# Nanobody variants against a putative plasmid stabilisation system protein

The surface covered by the starting nanobody spans strands and adjoining loops of its target, a putative plasmid stabilisation system protein from Acetobacteraceae. It mixes nonpolar and aromatic side chains with charged arginines and glutamates.

Target: MELIYEPAALRDLKGLPKADAKRIMEALRLVVDRYPQRQSFVTEMQGAPGYWRLRKGDWRAIYRQTGTTIEVIRIGKRGEIYE

Starting nanobody: QVQLQESGGGLVQAGGSLRLSCAASGSITRFNGVGWYRQAPGKEREFVAAIQNDGSTEYRDSVKGRFTISRDNAKNTVYLQMNSLKPEDTAVYYCAAFKITGRRLNFYWGQGTQVTVSS

Co-folded model of the target and the binder:
Amino acid sequence: MELIYEPAALRDLKGLPKADAKRIMEALRLVVDRYPQRQSFVTEMQGAPGYWRLRKGDWRAIYRQTGTTIEVIRIGKRGEIYE
Amino acid sequence: QVQLQESGGGLVQAGGSLRLSCAASGSITRFNGVGWYRQAPGKEREFVAAIQNDGSTEYRDSVKGRFTISRDNAKNTVYLQMNSLKPEDTAVYYCAAFKITGRRLNFYWGQGTQVTVSS
């Protein structure tokens, strides 16, 4: 299982406090390392199989799981609206 | 603003086939994917099938092997070929384009087309 960050997710990480960014990256690593065991802090997004939301404190990550790849798309605070 | 228009619904006997079409008013490649969803009376809307921008497909287990989603990017149209239809497939079928915007998955819905499968 491979972990990939999209450019937008890397930019999002740079905008987080360093401790929070580390916490989120470690959580995503755990999803990869414990695959196929589902972690309690992730939820598959309803209506779009293969898209997942990770929750860690006030922070959220959206990732896509395809075959042997987990691709992190965005990271941000709960309730934030990008656009 | 994208507009989606479904077509191809109707009445069919069990074991029969229908092909649904979802025509978009603009390019569907700007979305993460397009999916088909259905809602029977008194039930929640449920996922049926989706095709992602990269061509990968996903299916609800109960339709796998019977339904096929496909797309034609030149026509901005997504299709659902439904074979071996069963009475439990009776529902209004909706297409929707979906796009991740920030930390939300946003859906852009069509108006729906009725599919009725008689026993």

Every structure and binding effect described here comes from computation rather than measurement. Numbering is sequential along each chain, not by an antibody scheme, and residues belong to the nanobody unless labelled as the target's. Each round applies its swaps to the running best, initially the starting design.

## Round 1: D to P at position 54, F to Y at position 107

D54 in CDR2 forms a salt bridge with target R64, while F107 in CDR3 rests against target G47. The variant is predicted to bind more weakly and is set aside. It has no reliable pose, but proline cannot supply the charge pairing, a plausible cost.

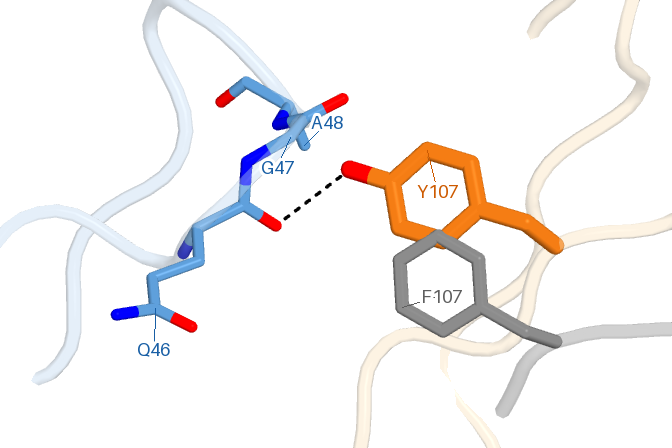
F to Y at position 107, old side chain gray and new orange, with target Q46, G47 and A48 in blue. Only one of the repeated predictions is pictured each time, with dashes for its possible hydrogen bonds; some don't hold up in repeat predictions, and the text doesn't count them.

## Round 2: D to Y at position 54, I to M at 100, T to Y at 101

D54 pairs with target R64. In CDR3, I100 lies against target Y51, I62 and I73, and T101 against target E83. Predicted binding weakens, so the start stays. The pose is uncertain, though lost charge or disturbed packing could contribute.

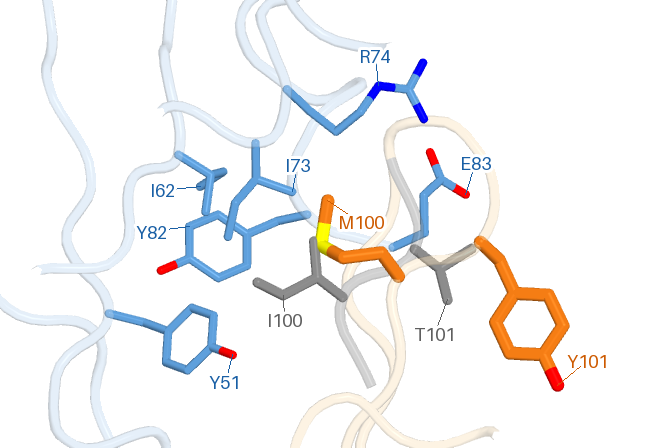
I to M at position 100 and T to Y at 101, with target Y51, I62, I73 and E83.

## Round 3: F to L at position 31, Q to F at 52, E to D at 58

F31 in CDR1 has no steady partner. In CDR2, Q52 hydrogen-bonds to target Y51 and touches target R64, while E58 meets target P49. This combination is predicted to bind more weakly and is dropped. Without a dependable structure, the cause stays open.

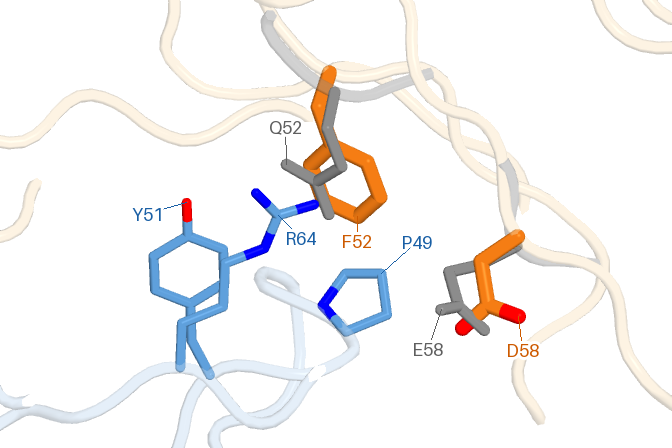
Q to F at position 52 and E to D at 58, with target P49, Y51 and R64.

## Round 4: I to M at position 100, T to F at 101, R to N at 103

I100 covers nonpolar target side chains, and T101 touches target E83. R103 makes a salt bridge to target E80 and a hydrogen bond to target Y82, despite nearby positive target R74. Weaker predicted binding leaves the start in place. The new contacts are unresolved, but asparagine lacks arginine's reach and charge, which may matter.

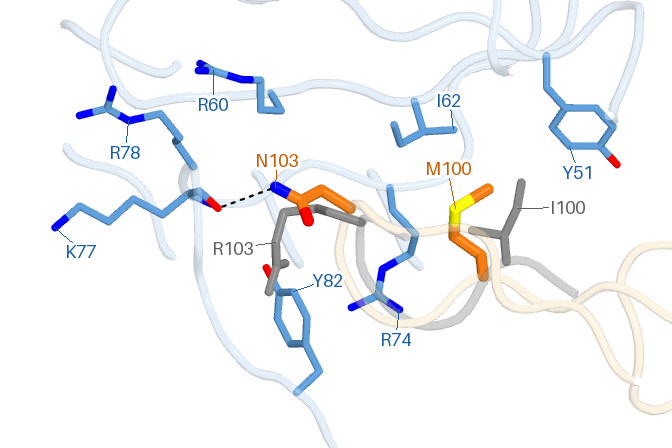
R to N at position 103 and I to M at 100, with target Y51, I62, R74 and Y82.

## Round 5: Q to F at position 52, S to G at 56, F to T at 107

Q52 and S56 hydrogen-bond to target Y51 and R64 respectively, and F107 contacts target G47. The result is predicted to bind more weakly and is discarded. No trustworthy pose emerges to separate the swaps' effects.

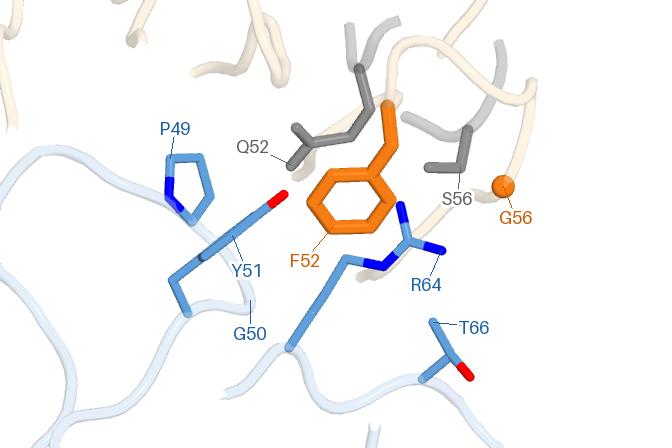
Q to F at position 52 and S to G at 56, with target Y51 and R64.

## Round 6: N to Y at position 32, S to D at 56, F to I at 98

N32 grazes target Y51, S56 bonds to target R64, and F98 in CDR3 presses against target A48 and Y51. The start holds, as computed binding is weaker. Placement is uncertain, although losing the ring at 98 might loosen packing.

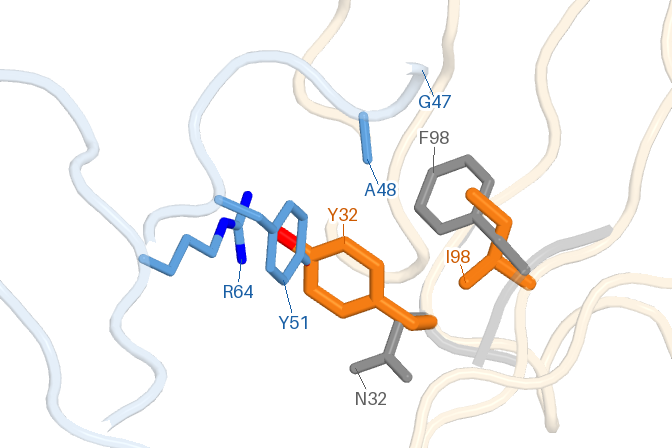
N to Y at position 32 and F to I at 98, overlaid on the earlier pose, with target A48 and Y51.

## Round 7: I to F at position 100, G to M at 102

I100 sits against target Y51, I62 and I73, and G102 skims target I62, R74 and Y82. The variant is predicted to bind more weakly and is not kept. Both swaps add bulk, so crowding is possible, but no reliable pose confirms it.

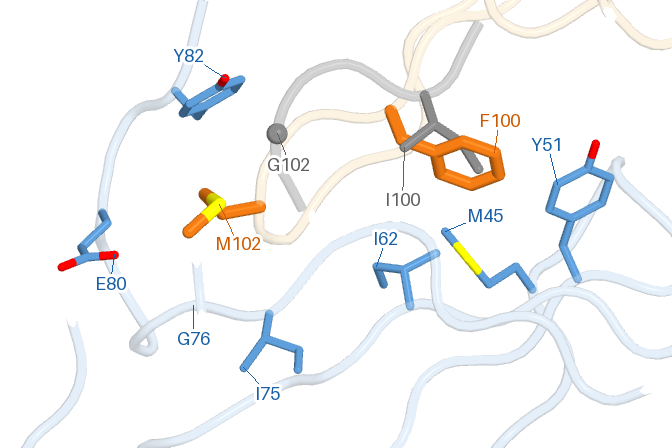
I to F at position 100 and G to M at 102, with target Y51, I62 and Y82.

## Round 8: N to Y at position 32, R to K at 103

N32 lightly touches target Y51, while R103 engages target E80 and Y82. Modelled binding weakens, and the start remains. The geometry is unsettled: lysine may miss arginine's hydrogen bonding despite keeping its charge, or tyrosine may fit poorly.

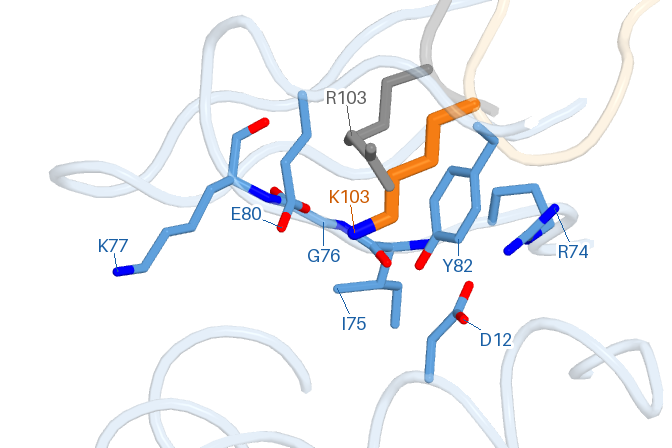
R to K at position 103, overlaid on the earlier pose, with target D12, E80 and Y82.

## Round 9: T to Y at position 101, L to V at 105

T101 meets target E83, and L105 in CDR3 nestles against target M45 and A48. This design is predicted to bind more weakly and is left behind. With no clear pose, tyrosine's bulk and valine's shorter reach are only candidate explanations.

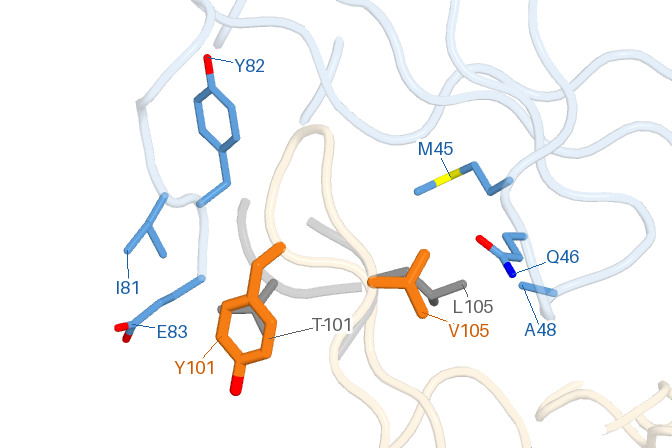
L to V at position 105 and T to Y at 101, with target M45, A48 and E83.

## Round 10: Q to F at position 52, E to D at 58, F to S at 107

Q52 bonds to target Y51, while E58 and F107 touch target P49 and G47 respectively. Binding is expected to be weaker, so the start stands. The complex is too uncertain to show why.

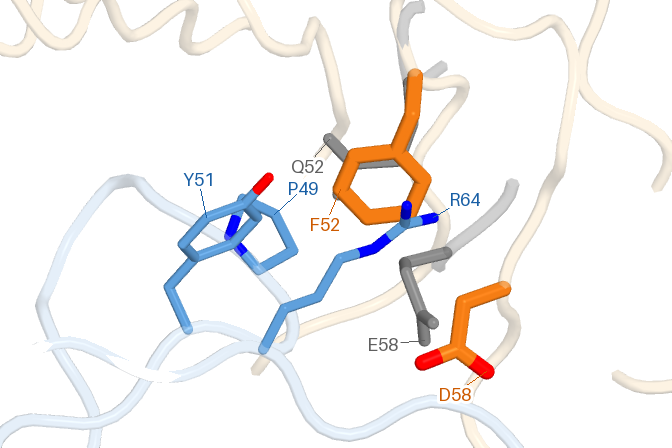
Q to F at position 52 and E to D at 58, with target P49, Y51 and R64.

## Round 11: G to S at position 33, S to A at 56, R to G at 104

G33 in CDR1 lacks a steady contact, S56 hydrogen-bonds to target R64, and R104 in CDR3 brushes target I62 and I81. The variant is predicted to bind much more tightly and becomes the running best.

S33 also lacks a partner, while A56 and G104 only graze target R64 and I62 respectively. I100 gains packing against target R74, and F107 leaves target G47. R103 loses its salt bridge with target E80 but also moves away from target R74. Reduced repulsion may help, though the contacts do not readily explain so large a gain.

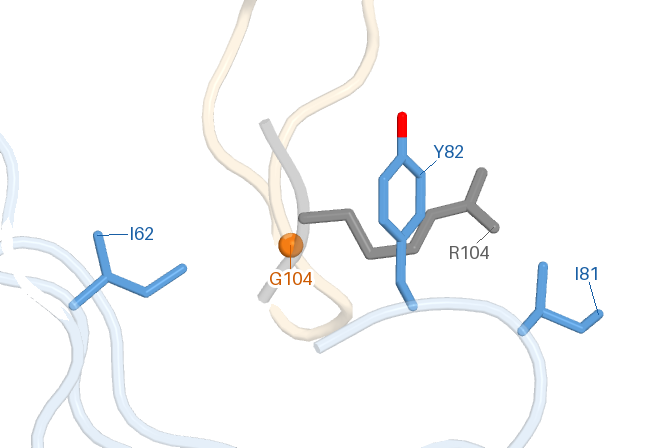
R to G at position 104, with target I62, I81 and Y82.

## Round 12: D to P at position 54, R to E at 103

D54 still pairs with target R64, whereas R103 now has no steady contact. Predicted binding is weaker, and both swaps are dropped. E103 reaches target R53, R60, R78 and G79, but P54 has no stable partner and Q52 loses target Y51 and R64. The CDR2 losses probably outweigh the new contacts.

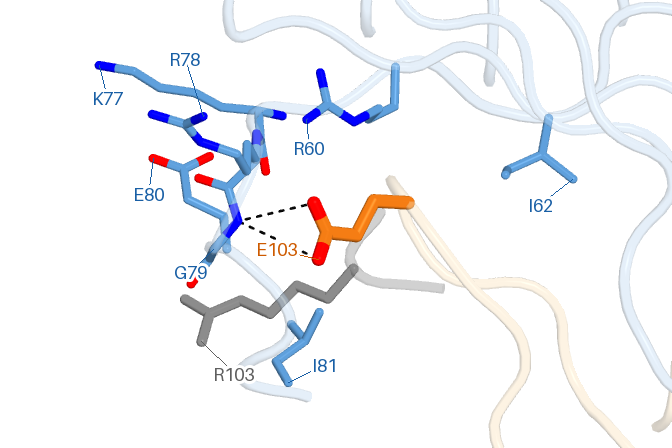
R to E at position 103, with target R60, R78 and G79.

## Round 13: D to Q at position 54, E to D at 58, T to Y at 101

D54 holds its salt bridge, E58 skims target P49, and T101 grazes target I62 and R74. Predicted to bind far more weakly, this variant is discarded. It yields no dependable pose, but removing the charge facing target R64 is again a plausible cost.

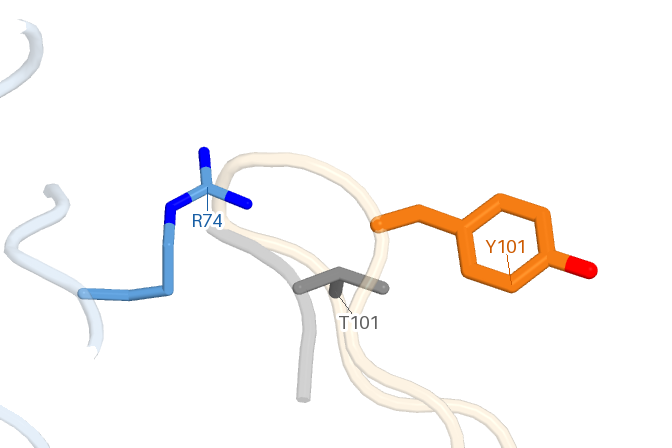
T to Y at position 101, overlaid on the earlier pose, with target R74.

## Round 14: Q to F at position 52, G to R at 104

Q52 hydrogen-bonds to target Y51 and leans on target R64, while G104 scarcely reaches target I62. The design is predicted to bind far more tightly and takes over as the running best.

The pose shifts. F52 lies against target G50, Y51, R64 and T66, and the restored R104 against target Y82. N32 settles on target Y51, and S33 hydrogen-bonds to the backbone of target P49. I100 gives up target Y51 and I62, and L105 leaves target M45.

The flat ring plausibly suits the target's tyrosine and arginine surfaces. However, F52 also appears in the losing variants of rounds 3, 5 and 10. It may need S33 or A56, or its companion swaps there may mask a benefit.

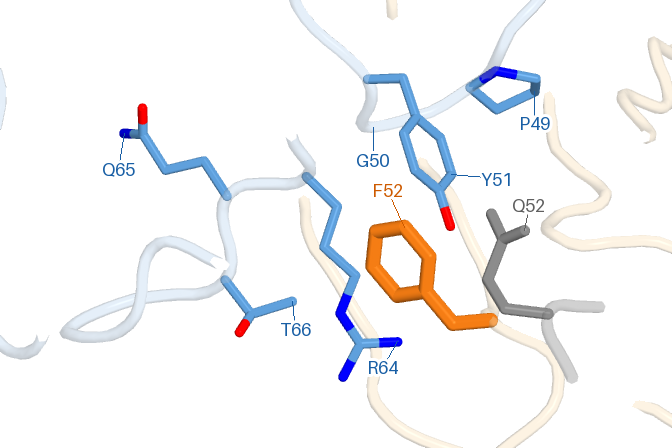
Q to F at position 52, with target G50, Y51, R64 and T66.

## Round 15: G to Q at position 102, L to I at 105, F to L at 107

The G102 backbone hydrogen-bonds to target R74. L105 lies along target I81, Y82 and E83, pairing backbones with that tyrosine, and F107 covers target M45, G47, A48 and E83. Computed binding weakens sharply, leaving the running best unchanged. No pose is secure, but the swaps may disturb a closely fitted CDR3.

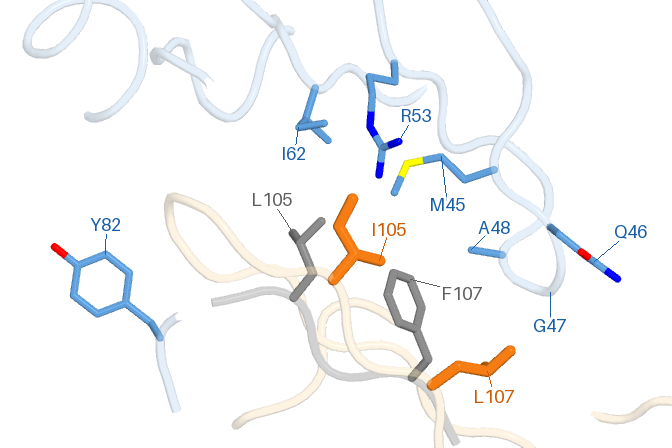
L to I at position 105 and F to L at 107, with target M45, G47, A48 and Y82.

## Round 16: F to Y at position 98, R to P at 104

F98 contacts target A48 and Y51, and R104 contacts target Y82. The variant is predicted to bind much more weakly and is set aside. Y98 keeps the old partners and adds target M45, but P104 makes no steady contact. I100 and G102 lose target R74, and R103 loses a salt bridge with target D12. These losses suggest that proline distorts the loop, although neither swap is tested alone.

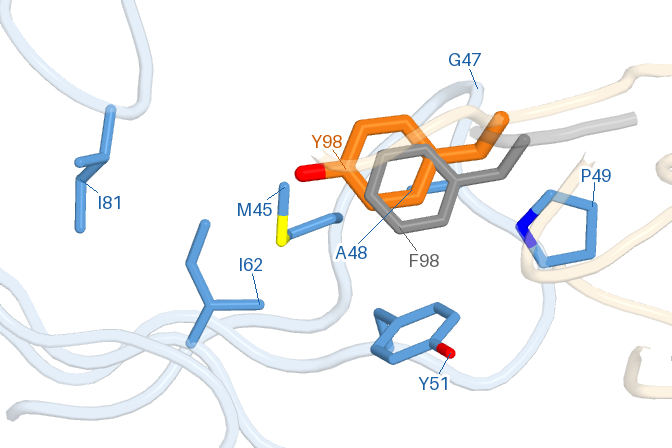
F to Y at position 98, with target M45, A48 and Y51.

## The best design and what the target wants

The round 14 design ranks best and is predicted to bind far more tightly than the start. Its net swaps are G to S at position 33, Q to F at position 52 and S to A at position 56.

Final nanobody: QVQLQESGGGLVQAGGSLRLSCAASGSITRFNSVGWYRQAPGKEREFVAAIFNDGATEYRDSVKGRFTISRDNAKNTVYLQMNSLKPEDTAVYYCAAFKITGRRLNFYWGQGTQVTVSS

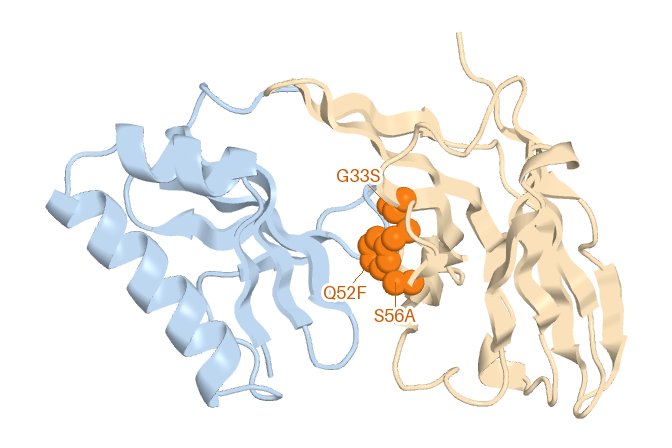
The final complex, target pale blue and nanobody pale orange, with side chains that differ from the start as orange spheres.

The predictions favor aromatic side chains around the target's M45 to Y51 segment: F52, F98 and F107, supported by framework Y37, F47 and W109. They also favor a small hydrogen-bonding residue at 33, alanine at 56 and an acid at 54 facing target R64. In CDR3, the preferred design has branched, nonpolar I100 against target I73 and R74, and glycine at 102. Long, positive R103 reaches target D12 and E80, while R104 and L105 lie against target Y82.

The predictions disfavor variants that remove the charge at 54, add bulk at 101 or 102, lose the ring at 98 or 107, or put proline at 104. Because every round combines swaps, these preferences are inferences about residues acting together.